Student: The target is adenosylcobinamide kinase from Actinomycetota. Where does our 74-residue minibinder sit on it?

Target sequence: MDIRNSGKYIFLGGTRSGKSYLAEQAIATRHSQICYVATAPRAWISSDPDFAARVAEHQKRRGANWQTLELARPEDLYELIEKAQIPTLVDSVGGWIAHDDVFVPDFGRLEAAIRSCRAPLSFVAEEAGLAVHPKSQAARRYVDLLGQTNQAIAKCVDRVFFVAAGTATELFTPKFMEEGQ

Starting binder: MVDIKKMSKEELKAYLEDFAKNPAKGKAAEEFYALLRKPENIKIIRSYFSNDELLLIADGNIQLVGFFHEYIIQ

Predicted structure:
């Protein structure tokens, strides 16, 4: 996969697909200073040894300096993106959606923030569209919001990757969907 | 301290449902998620409940749904 960063990417994949690892490698290959934005609720990752190990691995990576930022409020992501000064990796869209039960993404605000971002920007996003339709209404809402958010991001980034089994393929917008271009 | 190994399936379901309906905040929430995240407890949860059952247990709570998606369900 050629992931030469011309600006903005999204890496979609299922649980344990390797999507975070591939996104991390792609941005670290091209850049020496990276902001890692952990979007998950603080309560999930507080004292999480796997999260701590990932942060520690970032600090040990040769050739790149990682700054870890834990998102305090979900609405803070818009300004963080707009004002990004260094290459930024947002991990993950699913954690962002789950940050607060009352939070609803403002897709127009998100799209504007992404388009105005002047730094290289990548997203790690859960792909849940292949799952069986859940009976839980909260689960359906989560999957719907996640899908809507992923589509909003995909419209604004330069390249979209689907990650499975530690490898990736690039997804392309069909010509019939590129109206007004 | 809460010990999932000592709970029956019914006790564990009630424990998870209570958090879904009355989510703790701060340190209590951190302790809840840290408990569930332990590999031995993940095994117990998976042994008792299917993915659909877990998502129904978490109904009404987007954050717990997201947590199950990230850490528990297969």
């Amino acid at each position: 996969m050629d992931i030469r960063n011309s600006g903005k990417y999204i890496f979609l994949g299922g649980t344990r697909s390797g999507k975070s690892y591939l996104a991390e490698q792609a941005i670290a290959t091209r850049h020496s200073q990276i902001c890692y934005v952990a979007t998950a609720p603080r309560a999930w990752i507080s004292s999480d040894p796997d999260f701590a190990a990932r942060v520690a691995e970032h600090q040990k990576r040769r050739g790149a300096n990682w700054q870890t930022l834990e998102l305090a409020r979900p609405e803070d992501l818009y300004e963080l993106i707009e004002k990004a000064q260094i290459p930024t990796l947002v991990d993950s869209v699913g954690g962002w959606i789950a940050h607060d039960d009352v939070f609803v993404p403002d897709f127009g605000r998100l799209e504007a923030a992404i388009r105005s971002c002047r730094a290289p920007l990548s997203f790690v996003a859960e792909e849940a569209g292949l799952a069986v339709h859940p009976k839980s209404q909260a689960a359906r809402r989560y999957v719907d919001l996640l899908g809507q958010t992923n589509q909003a991001i995909a419209k604004c980034v330069d390249r979209v990757f689907f990650v499975a089994a530690g490898t990736a393929t690039e997804l392309f917008t069909p010509k019939f969907m590129e109206e007004g271009q | 301290m809460v010990d999932i190994k000592k709970m029956s399936k019914e006790e564990l379901k009630a424990y998870l449902e209570d958090f879904a309906k009355n989510p703790a905040k701060g340190k209590a929430a951190e302790e809840f998620y840290a408990l569930l995240r332990k590999p031995e407890n993940i095994k117990i949860i998976r042994s008792y409940f299917s993915n659909d059952e877990l998502l129904l247990i978490a109904d009404g709570n987007i954050q717990l749904v997201g947590f199950f998606h990230e850490y528990i369900i297969q």

Tutor: It covers a largely helical site, including the target's stretches around Trp44, Asp101 and Tyr142. All structures and binding outcomes here are computed predictions, with no laboratory measurement behind them. Each design is compared with the reference, the best one so far, and every swap is in the binder.

Student: What happens with Ile62 to Tyr and Val65 to Phe, both in helix 5?

Tutor: The modelled interface deteriorates. Tyr62 reaches more of the target, including Ile97 and Tyr142, while Phe65 trades the target's Ala138 for Val143. The rings may be too bulky here, but added contacts alone don't explain the loss.

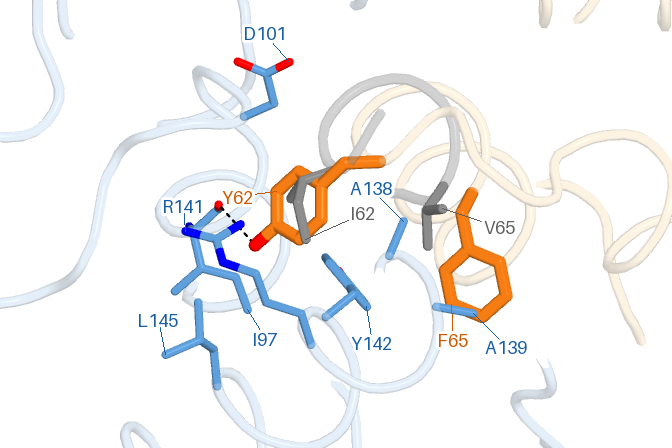
Ile62 to Tyr and Val65 to Phe near the target's Ile97, Asp101 and Tyr142, with old side chains gray, new ones orange and target residues blue. Here and below, any dashes link polar atoms that lie close in one sampled model; some don't hold up in repeat predictions, and the text doesn't count them.

Student: And Leu55 to Asp in helix 4, with Glu70 to Ile in helix 5?

Tutor: The modelled interface improves, making this the reference. Asp55 keeps leucine's contacts and adds a hydrogen bond to the backbone of the target's Lys135. Glu70 sat near the target's Glu126, acid against acid, whereas Ile70 lies against Trp44, Gly94 and Glu126. Relieving that repulsion plausibly helps, though either swap could be responsible.

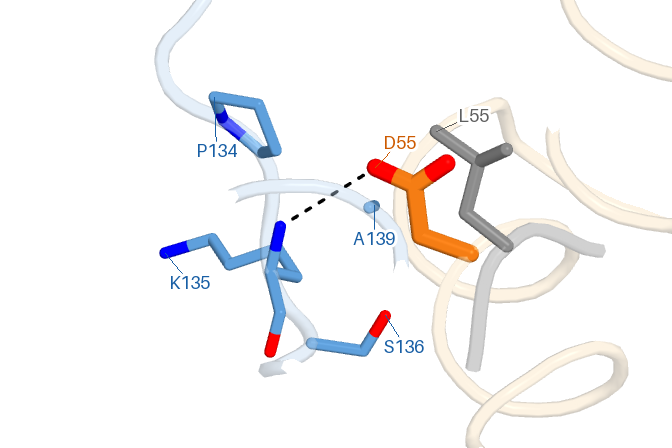
Leu55 to Asp beside the target's Lys135, Ser136 and Ala139.

Student: What about Leu56 to Glu in helix 4, plus His69 to Arg in helix 5?

Tutor: The modelled interface holds about level, so neither is kept. Leu56 rested on the target's Lys135, which Glu56 only grazes, and the binder's Asp55 loses its bond there. Arg69 retains histidine's contact with the target's Tyr142, and its backbone bonds to Thr15. Gains and losses may cancel.

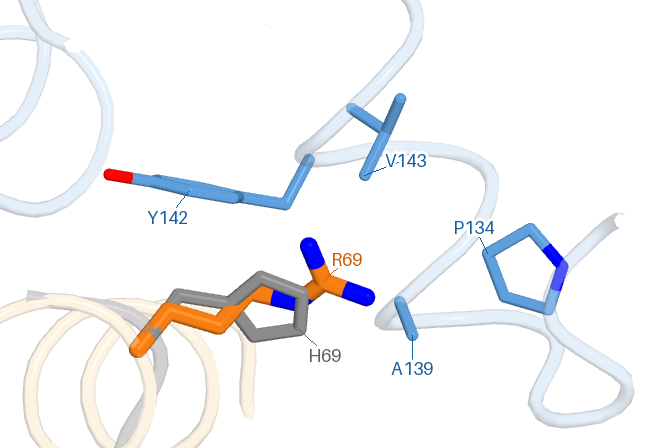
His69 to Arg near the target's Tyr142 and Val143.

Student: Suppose Leu56 to Glu comes with Asn61 to Ser, in the loop before helix 5.

Tutor: That pair improves the modelled interface and becomes the reference. Glu56 again makes little contact. Asn61 only brushed the target's Asp101, but Ser61 hydrogen-bonds to it. A short hydroxyl suits a nearby carboxylate, so serine is the likelier contributor.

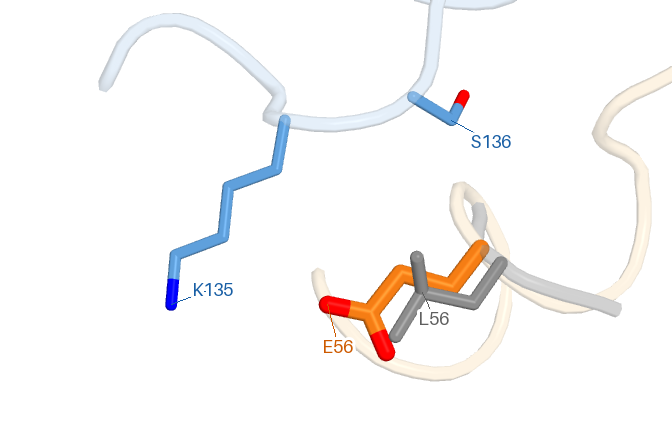
Leu56 to Glu beside the target's Lys135 and Ser136.

Student: How do Glu30 to Arg, in helix 2, and Val65 to Ser fare?

Tutor: The modelled interface deteriorates sharply. Glu30 hydrogen-bonded to the target's Ser46, while Arg30 touches only Ala43. Ser65 stays against the target's Ala138 and Ala139 but loses valine's contact with Tyr142. A polar anchor and some hydrophobic packing vanish together, and both may matter.

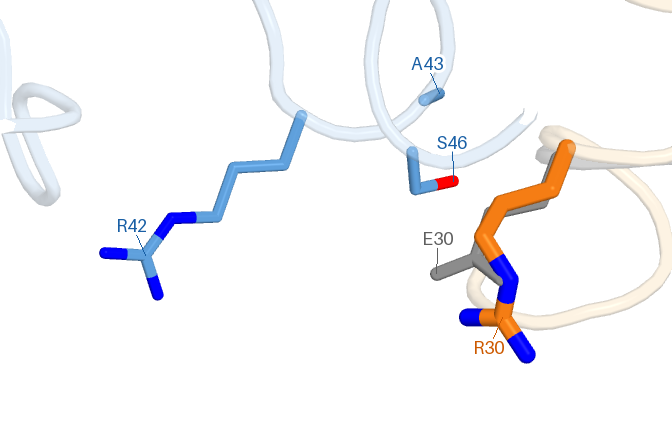
Glu30 to Arg near the target's Arg42, Ala43 and Ser46.

Student: And Glu30 to Lys, with the loop swap Pro23 to Val?

Tutor: Here the modelled interface deteriorates. Lys30 also loses the bond to the target's Ser46, while residue 23 merely skims Asp101 either way. Both positive replacements drop the same bond, suggesting that glutamate suits position 30, although removing proline could also loosen the loop.

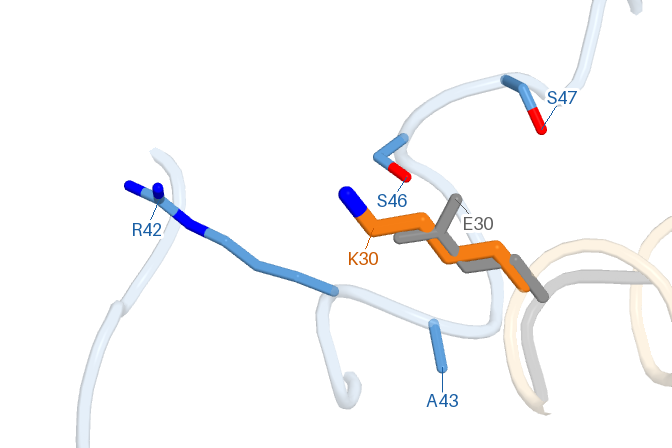
Glu30 to Lys near the target's Ala43, Ser46 and Ser47.

Student: What does Ala58 to Tyr do alone, in helix 4?

Tutor: It causes a large deterioration of the modelled interface. Alanine hardly met the target, and tyrosine only brushes Ser136, Ala138 and Ala139. The binder's Asp52 gains a salt bridge to the target's Lys135, but Asp55 comes off Ala139. Perhaps the ring displaces the helix; the contacts don't account for so large a drop.

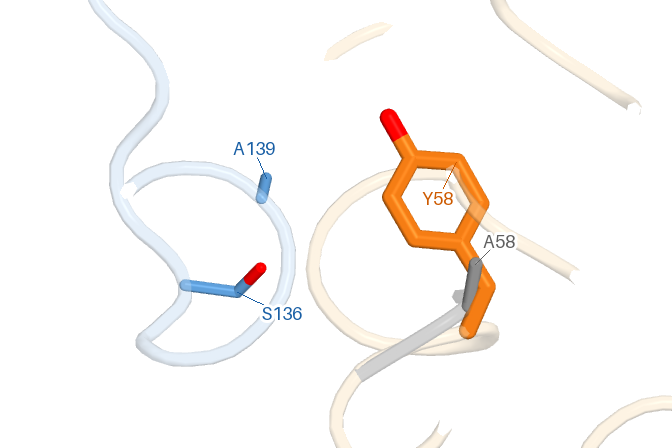
Ala58 to Tyr beside the target's Ser136 and Ala139.

Student: What about Ile62 to Glu?

Tutor: The modelled interface deteriorates badly. Ile62 lay against the target's Arg141 and Tyr142. Glu62 keeps the backbone bond to Asp101 but leaves both, settling against that acid instead. Lost packing and like charges probably explain it. Taken with the tyrosine design, this suggests a medium-sized hydrophobic side chain fits best.

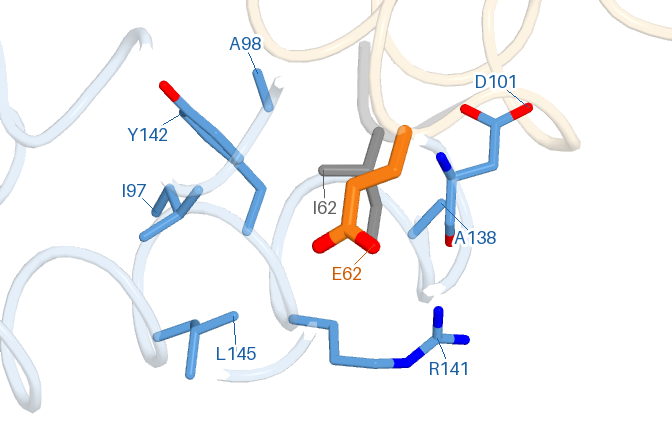
Ile62 to Glu among the target's Asp101, Arg141 and Tyr142.

Student: And His69 to Arg by itself?

Tutor: With this swap the modelled interface improves, giving a new reference. Both side chains rest on the target's Tyr142, and the binder's Asp59 gains contact with Gln137. Arginine's positive, flat tip may suit the aromatic ring better. This design differs from the earlier Arg69 one only by Ser61, which supports a benefit from that serine too.

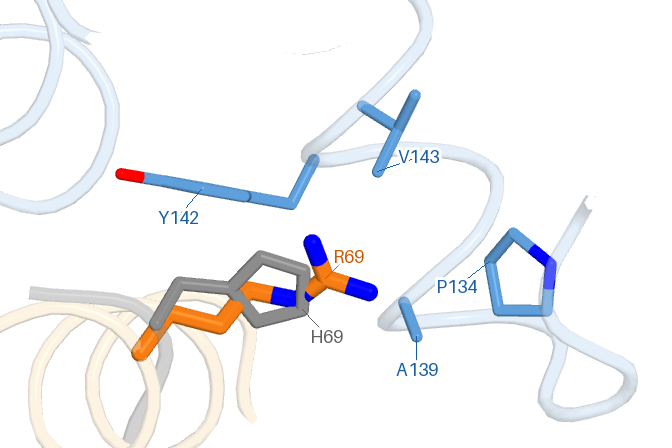
His69 to Arg near the target's Ala139, Tyr142 and Val143.

Student: What comes of Pro23 to Asn with Phe67 to Trp, in helix 5?

Tutor: The modelled interface deteriorates. Asn23 gains a hydrogen bond to the target's Asp101, but the binder's Ser61 loses its own. Trp67 meets the target's Trp44 as phenylalanine did, and the binder's Gln63 slips off Ala98. The bond seems merely traded, and the larger ring finds no new partner.

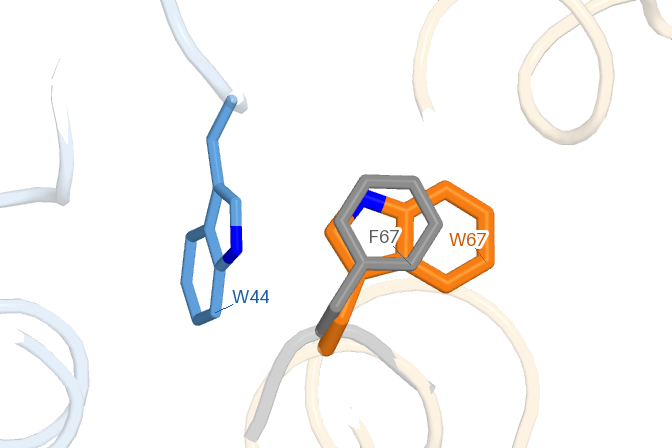
Phe67 to Trp beside the target's Trp44.

Student: How about Gln63 to Ser, also in helix 5?

Tutor: The modelled interface is essentially unchanged, and the reference stays. Gln63 touched the target's Pro41 and Trp44 and bonded to the backbone of Ala98 and His99. Ser63 bonds to Trp44 instead, and the binder's nearby hydrogen bonds shift from Asp101 to Asp100. One polar network apparently substitutes for another.

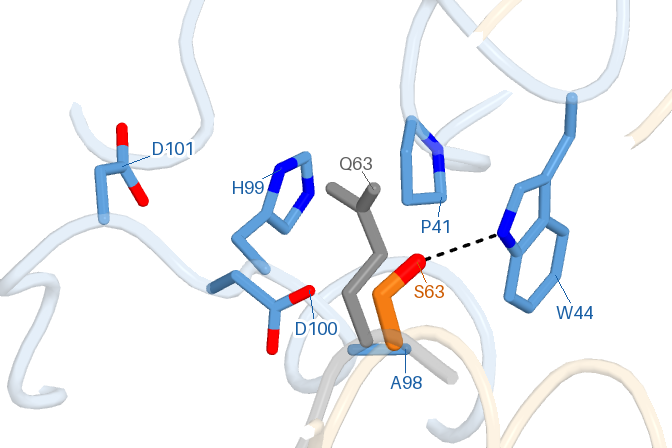
Gln63 to Ser among the target's Trp44, Ala98, Asp100 and Asp101.

Student: And Tyr33 to Arg in helix 2, with Tyr71 to Trp in helix 5?

Tutor: The modelled interface deteriorates severely, and the binder can no longer be placed reliably. Both tyrosines lay against the target's Trp44, and Tyr71 bonded to Asp48. Arginine removes one ring and tryptophan lacks the hydroxyl, so either might disrupt this aromatic cluster.

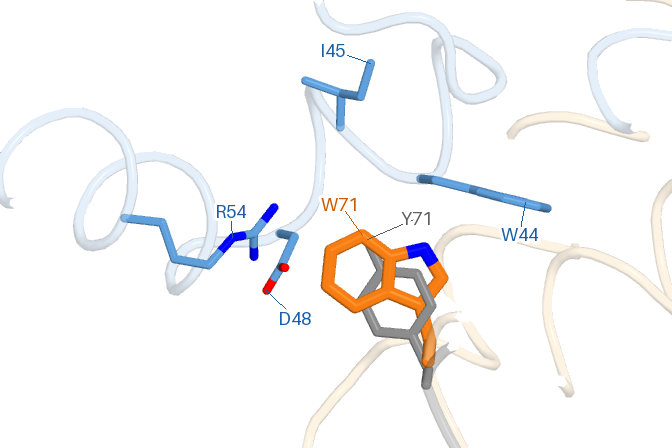
Tyr71 to Trp near the target's Trp44, Ile45 and Asp48.

Student: What if Arg46 to Asp, in helix 3, accompanies Ala58 to Tyr?

Tutor: The modelled interface deteriorates greatly. The binder's Arg46 sat near the target's Arg16, so reversing its charge looks attractive, but neither Asp46 nor Tyr58 keeps a lasting target contact. The binder's Ile62 also loses the target's Tyr142. Since Tyr58 alone was very costly, this says little about Asp46.

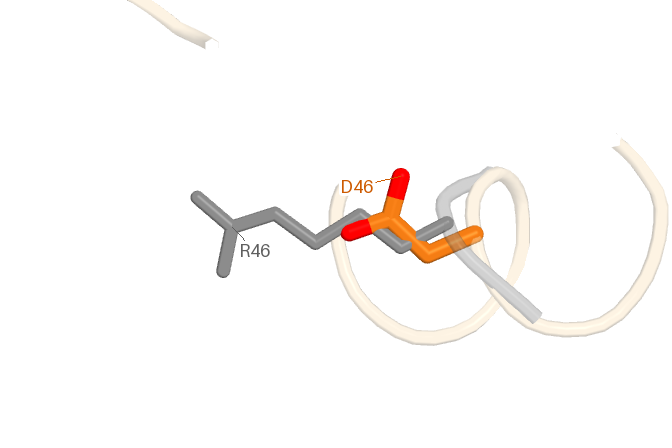
Arg46 to Asp, with the old binder laid onto the new pose and no target residue close enough to draw.

Student: And Asp55 to Asn together with Phe67 to Asn?

Tutor: Deterioration of the modelled interface is severe, leaving no trustworthy pose. Asp55 sat at the target's Ser136 and Ala139, and Phe67 against Trp44. The first swap preserves shape but removes charge, while the second replaces a hydrophobic ring with a small amide. I suspect the latter, but neither is isolated.

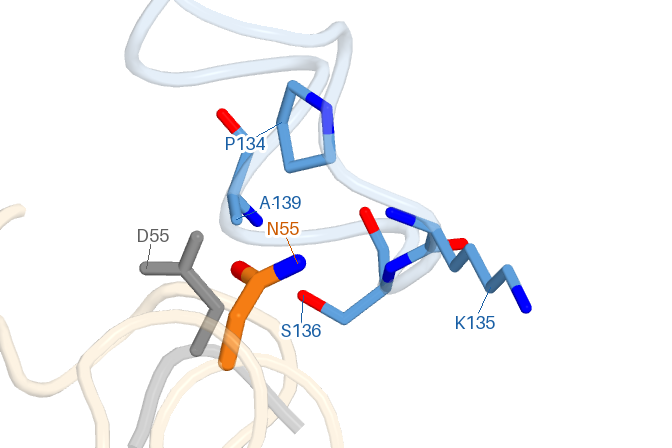
Asp55 to Asn near the target's Lys135, Ser136 and Ala139, with the variant laid onto the earlier design's pose.

Student: What about Ala29 to Tyr, in helix 2, and Ile70 to Arg?

Tutor: The modelled interface stays much the same, so neither is carried forward. Tyr29 leans on the target's Ala43, which alanine scarcely reached. Arg70 keeps isoleucine's contact with Trp44, bonds to Ser92 and forms a salt bridge with Glu126. The cost of taking these charges out of water may offset the new bonds.

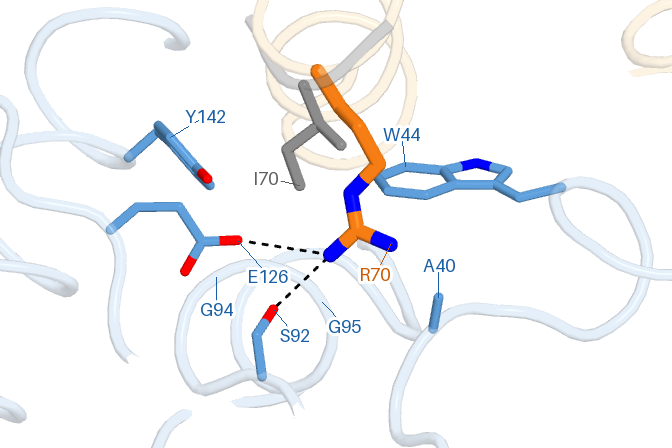
Ile70 to Arg among the target's Trp44, Ser92 and Glu126.

Student: Which design comes out best overall?

Tutor: The one combining Leu55 to Asp, Leu56 to Glu, Asn61 to Ser, His69 to Arg and Glu70 to Ile. Its modelled interface improves greatly on the start and is predicted with confidence.

Final binder: MVDIKKMSKEELKAYLEDFAKNPAKGKAAEEFYALLRKPENIKIIRSYFSNDELDEIADGSIQLVGFFRIYIIQ

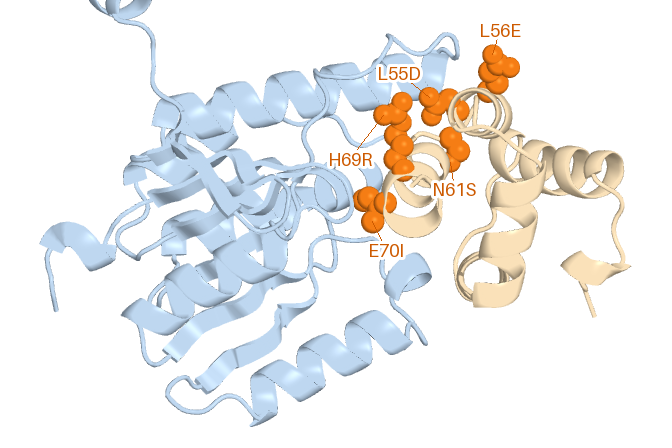
The whole final complex, with the target pale blue, the binder pale orange and side chains that differ from the start as orange spheres.

Student: So what does this target want from a binder?

Tutor: The predictions favor covering two aromatic residues. Around the target's Trp44, keep the binder's Tyr33, Phe67 and Tyr71. Against the target's Tyr142, use branched hydrophobic side chains at 62 and 65, and arginine at 69. Position 70, facing the target's Glu126, appears to accept isoleucine or arginine.

Polar contacts surround these patches: the binder's Glu30 with the target's Ser46, Arg37 with Asp48, Ser61 with Asp101, and Asp55 and Asp59 around Ser136. Position 63 tolerates glutamine or serine.

The predictions disfavor tyrosine at 58 and glutamate at 62. Less certainly, since these swaps came in pairs, avoid positive charge at 30, an acid at 70, and larger rings at 62, 65, 67 or 71. Extra contacts alone do not guarantee a better modelled interface.